User: What is the target, and where is its site?

Advisor: It is a RelE/ParE family toxin from a type II toxin-antitoxin system of Hafniaceae. The site is a largely hydrophobic set of strands, bordered by loops and a helix.

User: Here is the target: MQHGLEPRHWKPRNDLGAGVTEIRINEDNNQHRIIYVATFHECIYVLHCFVKKTQKTSQKDNEIVALRYQEIIKERSLKHG

And the starting antibody Fv: VH: QVQLQESGPGLVKPSETLSLTCTVSGGKSSNIIHIEGWIRQPPGKGLEWIGSIFIKVLHYYNPSLKSRVTISVDTSKNQFSLKMNSMTAADTAVYYCARNGGEFTKYYFIVIPPHFKYWGQGTLVTVSS VL: QSALTQPPSVSGAPGQRVAISCTGSSALSGGGPEFHWYQQLPRTAPKLLIYGKKPRISGVPDRFSGSQSGTSASLVITGLQPEDEADYFCQSSDPGGMVLVFGTGTKVTVL

Predicted starting complex, target first:
């Protein structure tokens, strides 16, 4: 089991990259929103993280995540290519 | 700066459940971007990874132990715990808690390597009737 | 879960070079996992020496180096010192990501 939360607290974001997941975690009166990919062998990549009480993921945040995902793909290709 | 300390019983009867707690100090409690895990070492033997937890919610377990292991977190106490059911003499070992190092990359995203940089001192758990 | 095999022991005189192999199963395919190395002094917790292809961890002597190719990795100690006498473990992930495995361990003896 990769996710231990109710479905409403996480969702796949394959629109931003294959294997990308968005998760919301409430801790110490803080709301963490974490966008990550954990399907690669070498490590987990955290693409974006928010620690704000009510902020939702914006279009600008989505663009940042998508760009960072492509940077990872490029970097991984160069290391194996 | 980050420090980990195991606590729990040193003696467990066969078939009972082991319960260990790792207390983490010296880090910021608001930083949840890390991997915390449990590793054991039978006396005179090698290291065996038991399981890990990422960002307080994502669990990963050694397939050979998965059926009897649970890792949990208590964020209010900055602790994470191991429960292992159905203990036998073969489970006698030093149990370590551990945490990866926090890192960022030159690409403005965080790389979380599946390694352990910070370790507790270890606690011997003996399973004996 | 795949095992990582290491020689049970290696030895060398002070100043010599020793190498510790770490061999995974042939079931590892595609972009292979990275290998990490730990030193364990007697009656102490393991200490991370090298992770992946990165430079040594701060405070680790430059006589320690790691390399990897495919399903295998090697830890090399050049200029062996008496304080290097310890157990050494490699660690990697199983195919499929974050299922971790430690190598069988190697005792280094300084003669």
């Amino acid at each position: 089991m990769q996710h231990g939360l109710e479905p409403r607290h996480w969702k796949p974001r394959n629109d931003l990259g294959a294997g990308v997941t968005e998760i919301r975690i409430n801790e110490d009166n803080n709301q963490h929103r974490i966008i990550y990919v954990a399907t690669f062998h070498e490590c987990i990549y955290v693409l974006h993280c928010f620690v704000k009480k009510t902020q939702k993921t914006s279009q600008k945040d989505n663009e940042i995540v998508a760009l960072r995902y492509q940077e990872i793909i490029k970097e991984r290709s160069l290391k194996h290519g | 700066q980050v420090q980990l300390q195991e606590s729990g019983p040193g003696l467990v009867k066969p078939s009972e459940t082991l319960s260990l707690t790792c207390t983490v100090s010296g880090g910021k409690s608001s930083n949840i971007i890390h991997i915390e895990g449990w590793i054991r070492q039978p006396p005179g033997k090698g290291l065996e990874w038991i399981g890990s937890i990422f960002i307080k919610v994502l669990h990963y377990y050694n397939p050979s132990l998965k059926s009897r292991v649970t890792i949990s977190v208590d964020t209010s106490k900055n602790q994470f715990s191991l429960k292992m059911n159905s203990m036998t003499a073969a489970d006698t070992a030093v149990y370590y808690c551990a945490r990866n190092g926090g890192e960022f990359t030159k690409y403005y995203f965080i790389v979380i390597p599946p390694h352990f940089k910070y370790w507790g001192q270890g606690t011997l758990v003996t399973v004996s009737s | 879960q795949s095992a990582l095999t290491q020689p049970p022991s290696v030895s060398g005189a002070p100043g010599q070079r020793v190498a510790i192999s770490c061999t995974g199963s042939s079931a590892l395919s595609g972009g292979g996992p990275e290998f990490h190395w730990y030193q364990q002094l007697p009656r102490t917790a393991p200490k991370l020496l090298i992770y992946g292809k990165k430079p040594r961890i701060s405070g680790v002597p430059d006589r320690f180096s790691g390399s990897q190719s495919g399903t295998s990795a090697s830890l090399v100690i050049t200029g062996l010192q008496p304080e290097d006498e310890a157990d050494y473990f490699c660690q990697s992930s199983d195919p499929g990501g974050m299922v971790l495995v430690f190598g069988t361990g190697t005792k280094v003896t300084v003669l």

How do they meet?

Advisor: All structures and binding effects here are computed, not measured in a laboratory. Numbering is sequential within each chain; H: and L: mark the antibody's heavy and light chains, and unprefixed residues are the target's.

In CDR-H3, H:Ile110 and H:Ile112 form backbone hydrogen bonds with Val46 and Ile44, while H:Phe109 reaches the helix. CDR-H1 and CDR-H2 cover strand residues including Ile25 and Ile34.

User: What does H:P114F do?

Advisor: Predicted binding is greatly improved, making this variant the incumbent, the design that further mutations build on. In CDR-H3, the proline rests against Cys43, whereas phenylalanine finds no lasting partner. L:Met98 leaves Ile44, but L:Asp94 and L:Pro95 gain His41, suggesting an indirect benefit through repositioned loops.

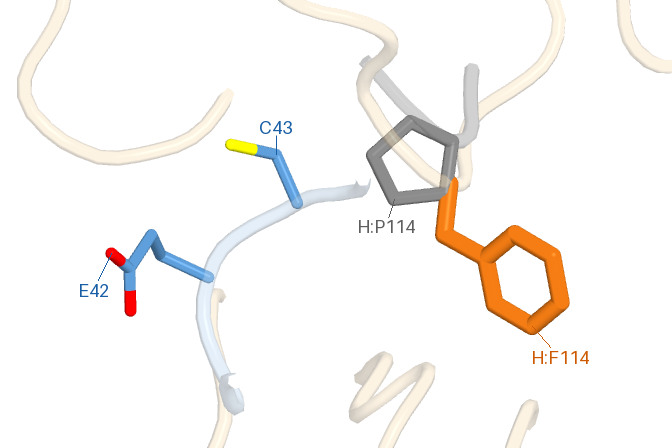
H:P114F beside Glu42 and Cys43, with the old side chain gray, the new one orange and target residues blue. Throughout, dashed lines are the polar contacts of just the one model drawn; a bond that most other predictions lack is treated as absent in the text.

User: And H:K106D/H:I112T?

Advisor: Predicted affinity falls, so both are dropped. Neither residue at H:106 holds the target. H:Thr112 keeps the backbone pairing with Ile44 but trades packing for another hydrogen bond. Lost hydrophobic contact may be the cost, though the charge reversal could contribute.

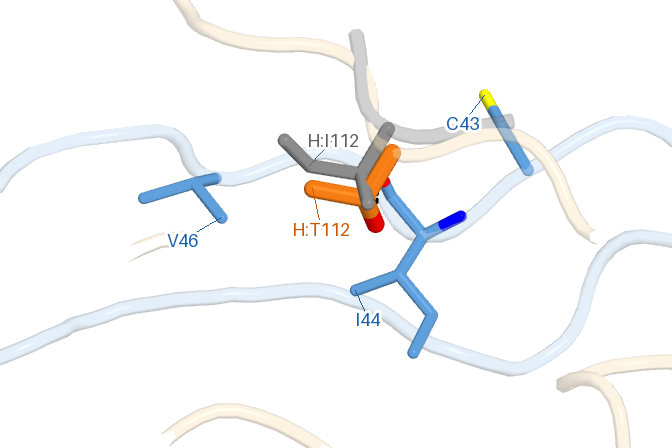
H:I112T with Cys43, Ile44 and Val46.

User: How about H:S29K/H:V111L?

Advisor: Predicted binding is unchanged, and a tie leaves the incumbent in place. In CDR-H1, lysine only grazes Asp28, where serine had no partner. Leucine covers Cys43 and Tyr45 as the similarly nonpolar valine does.

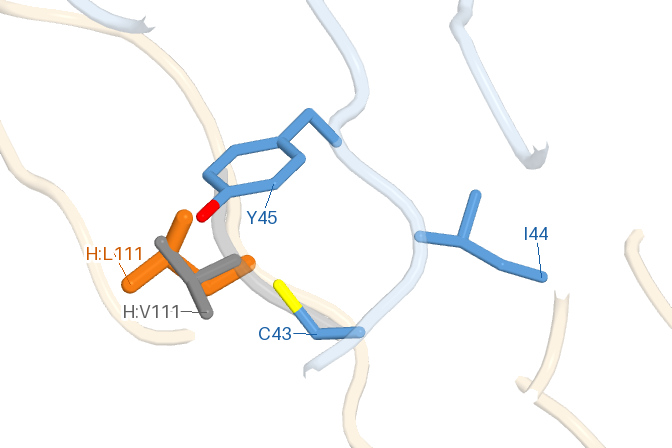
H:V111L with Cys43, Ile44 and Tyr45.

User: What happens with H:I33K/H:L58M?

Advisor: It comes out behind in the prediction and is discarded. In CDR-H2, methionine keeps leucine's Tyr36 contact and adds Ile23. In CDR-H1, however, lysine loses isoleucine's hold on Ile34, Val46 and Cys49. A charge suits that nonpolar patch poorly, making it the likelier cause.

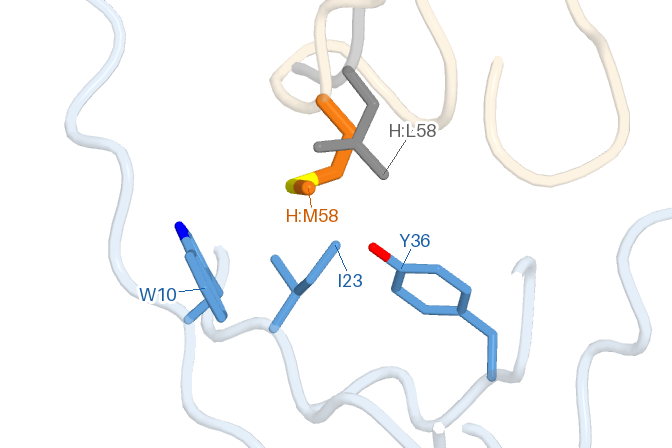
H:L58M with Trp10, Ile23 and Tyr36.

User: And H:Y107N?

Advisor: Predicted affinity holds level. This CDR-H3 position merely swaps a faint contact with Glu75 for one with Arg68.

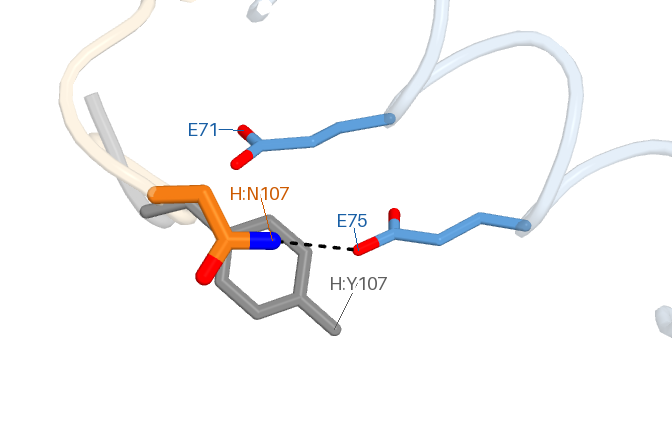
H:Y107N near Glu71 and Glu75.

User: What about L:P95V?

Advisor: It ties in the prediction. In CDR-L3, valine keeps most of proline's contacts, exchanges Glu42 for Ala38 and adds a backbone hydrogen bond with His41. H:Ile112 loses its packing against Ile44, perhaps offsetting that.

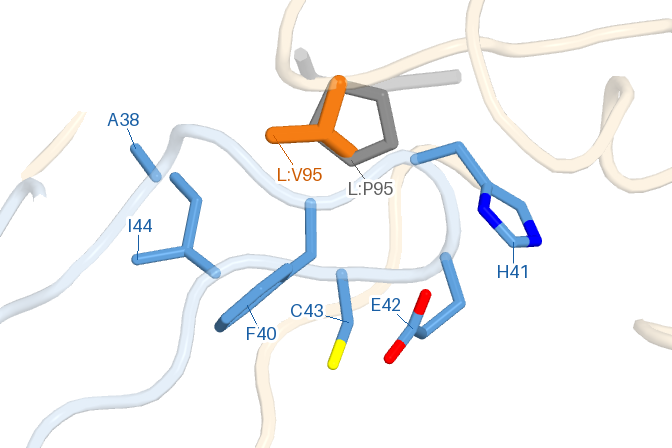
L:P95V with Ala38, His41, Cys43 and Ile44.

User: How does H:Y107S/H:Y108G fare?

Advisor: Predicted affinity rises, and both join the incumbent. Where H:Tyr107 only brushed Glu75, serine hydrogen-bonds to Glu71 and, through its backbone, to Arg68. H:Gly108 gives up tyrosine's packing and backbone bond with Arg68. Smaller residues may let the loop settle against the charged helix, though their contributions cannot be separated. Elsewhere, H:Phe114 gains Glu42 and Cys43 as L:Pro95 loosens.

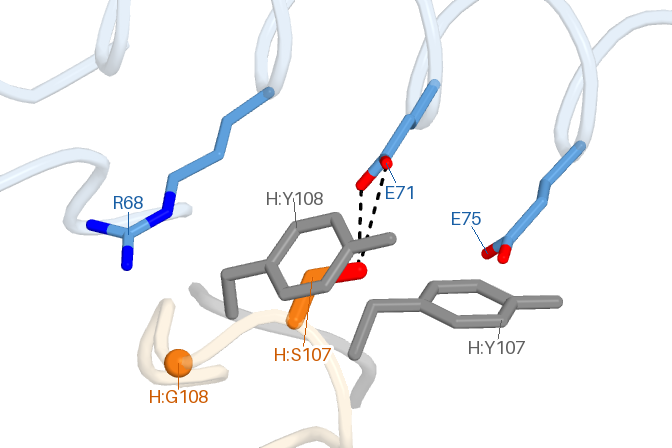
H:Y107S/H:Y108G with Arg68, Glu71 and Glu75.

User: And H:Y60S/L:P95G?

Advisor: Predicted binding stays about the same. H:Tyr60's contact with Gln2 disappears, as does proline's light touch on the Thr39 to His41 loop. A new backbone bond between H:His59 and Gln2 may compensate.

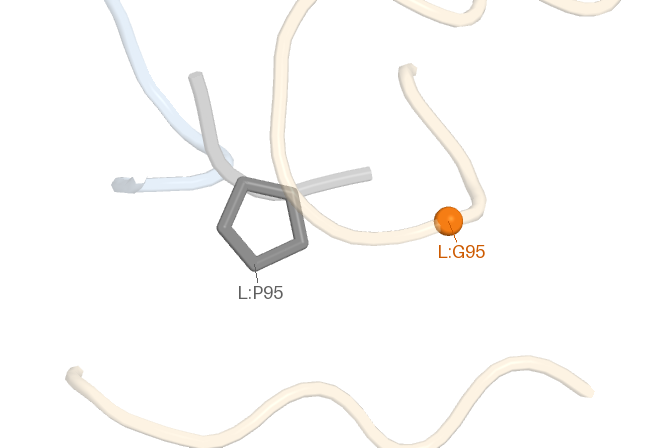
L:P95G, with the old binder overlaid on the new pose and no target residue close enough to draw.

User: What does H:V111N do?

Advisor: Predicted binding is reduced, so valine stays. Asparagine still lies against Cys43 and Tyr45, but H:Phe109 loses Tyr45 and H:Ser107 loses its Arg68 bond. Since leucine is tolerated here, a polar amide probably suits this surface poorly and unsettles the loop.

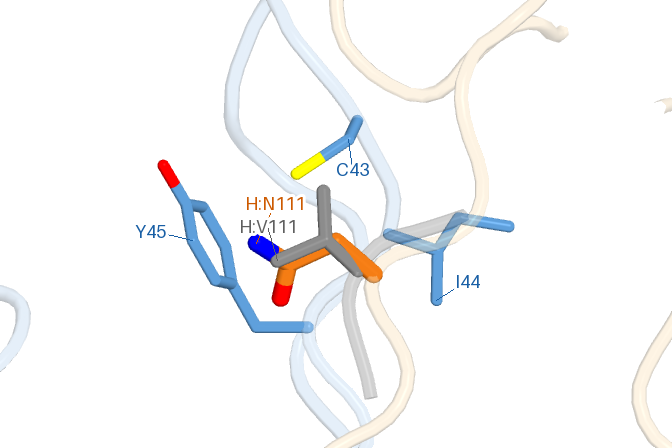
H:V111N with Cys43, Ile44 and Tyr45.

User: How about H:P113G/L:G31S?

Advisor: It comes out even in the prediction. Glycine skims Glu42 and Cys43 as proline does, while in CDR-L1 a glancing His41 contact gives way to equally faint ones with Glu42, Arg76 and His80.

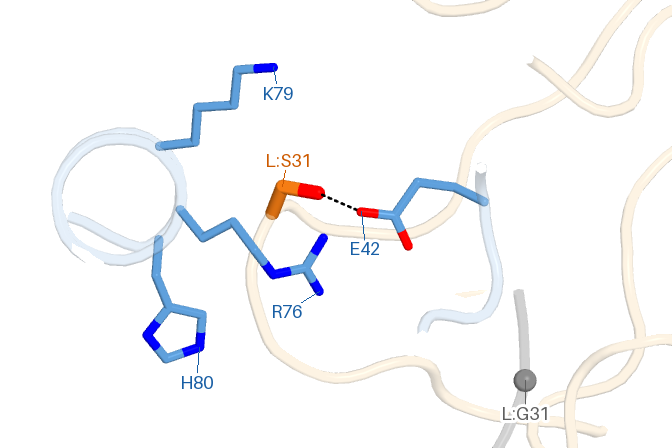
L:G31S near Glu42, Arg76 and His80, with the old binder overlaid on the new pose.

User: And H:I32P/L:P95W?

Advisor: Predicted affinity is essentially unmoved. Proline forfeits H:Ile32's contact with Ile34, and tryptophan, despite its bulk, fails to engage the loop that L:Pro95 brushes. The contacts do not clearly explain why this costs nothing.

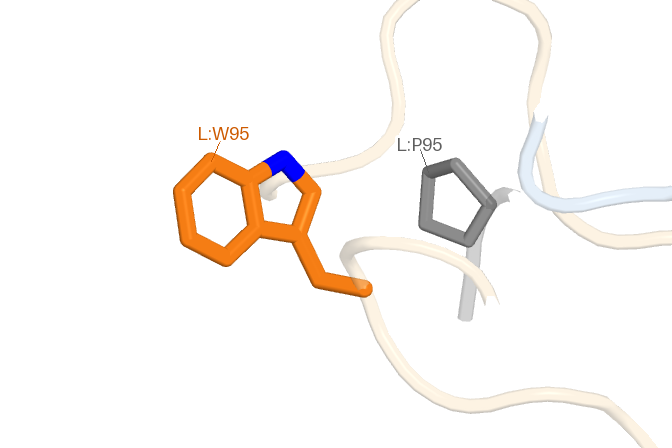
L:P95W, with the old binder overlaid on the new pose and no target residue close enough to draw.

User: What about H:I55L/L:G31A?

Advisor: Predicted binding is unchanged. In CDR-H2, leucine keeps Ile34 and trades Ile23 and Ile25 for Tyr36, plausibly an even hydrophobic exchange. Alanine, like glycine, just reaches His41.

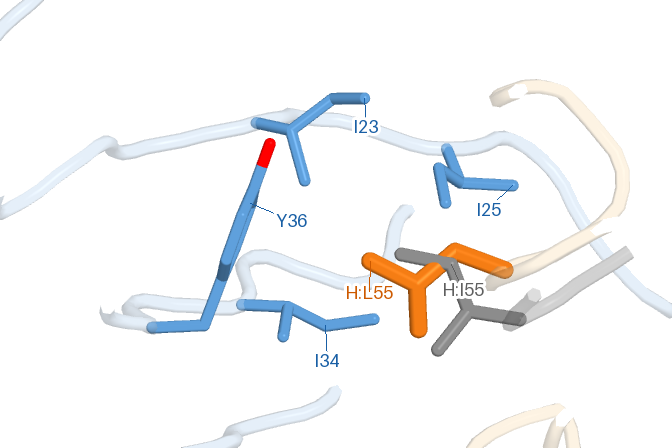
H:I55L with Ile23, Ile25, Ile34 and Tyr36.

User: And H:H59T/L:P95I?

Advisor: The prediction puts it level. Threonine drops histidine's slight contacts with Gln2 and Gly4. Isoleucine sits more firmly than proline on Thr39 and His41, without net benefit.

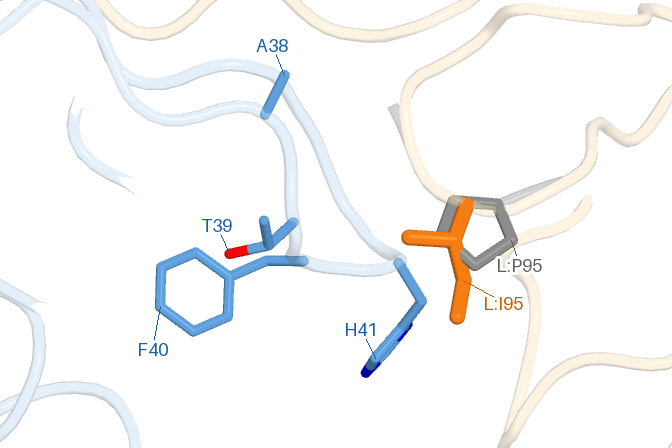
L:P95I with Ala38, Thr39, Phe40 and His41.

User: How does H:Y61D/L:G31S fare?

Advisor: Predicted affinity neither rises nor falls. Aspartate loses tyrosine's marginal Gln2 contact, and serine grazes His80 as well as His41. Both positions appear peripheral.

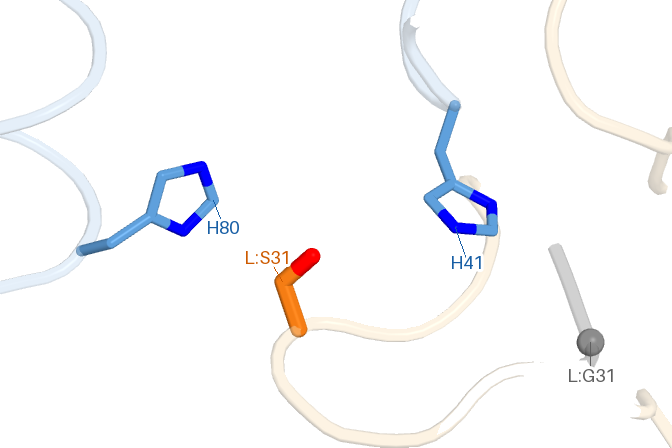
L:G31S near His41 and His80, with the old binder overlaid on the new pose.

User: What does L:P95V do on the present incumbent?

Advisor: Predicted binding is again unchanged. Here valine only skims Thr39, Phe40 and His41, just like proline.

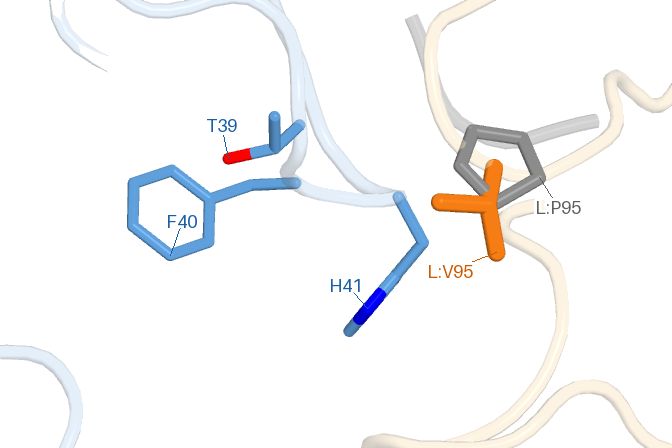
L:P95V with Thr39, Phe40 and His41.

User: And H:F109I/L:M98L?

Advisor: It comes out ahead in the prediction and becomes the incumbent. Isoleucine keeps phenylalanine's contacts with Tyr45, Arg68 and Ile72 but releases Leu47, and neighboring H:Ile110 now packs against Val46. In CDR-L3, leucine sheds methionine's faint contacts with Met1 and Gln2. A compact side chain may fit better between strand and helix, but either mutation could be responsible.

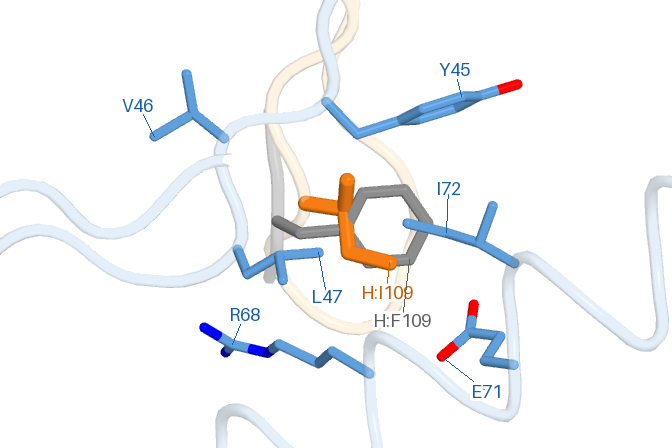
H:F109I with Tyr45, Leu47, Arg68 and Ile72.

User: Which design is best overall?

Advisor: The one carrying H:Y107S/H:Y108G/H:F109I/H:P114F/L:M98L. Its predicted binding is greatly improved over the start, and its interface is modelled with confidence.

Its sequence is: VH: QVQLQESGPGLVKPSETLSLTCTVSGGKSSNIIHIEGWIRQPPGKGLEWIGSIFIKVLHYYNPSLKSRVTISVDTSKNQFSLKMNSMTAADTAVYYCARNGGEFTKSGIIVIPFHFKYWGQGTLVTVSS VL: QSALTQPPSVSGAPGQRVAISCTGSSALSGGGPEFHWYQQLPRTAPKLLIYGKKPRISGVPDRFSGSQSGTSASLVITGLQPEDEADYFCQSSDPGGLVLVFGTGTKVTVL

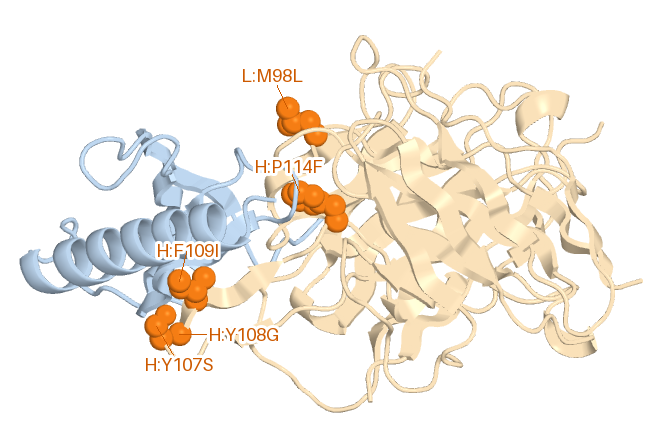
The final complex, with the target pale blue, the binder pale orange and side chains that differ from the start as orange spheres.

User: What does this target want from a binder?

Advisor: The predictions favor a hydrophobic CDR-H3 stretch, H:109 to H:112, pairing its backbone with Ile44 and Val46 while aliphatic side chains cover that strand and reach Ile72. Nonpolar H:Ile33, H:Phe54, H:Ile55 and H:Val57 extend the coverage across the neighboring strands.

Beside the helix, they favor small residues at H:107 and H:108 together, with serine hydrogen-bonding to Glu71. At H:114 they prefer phenylalanine to proline; in the final design it lies along His41 to Ile44.

They argue against a polar side chain at H:111 and, less certainly because those mutations come paired, against lysine at H:33 or threonine at H:112. Variants at L:31 and L:95 bring no predicted gain, even when they add contacts.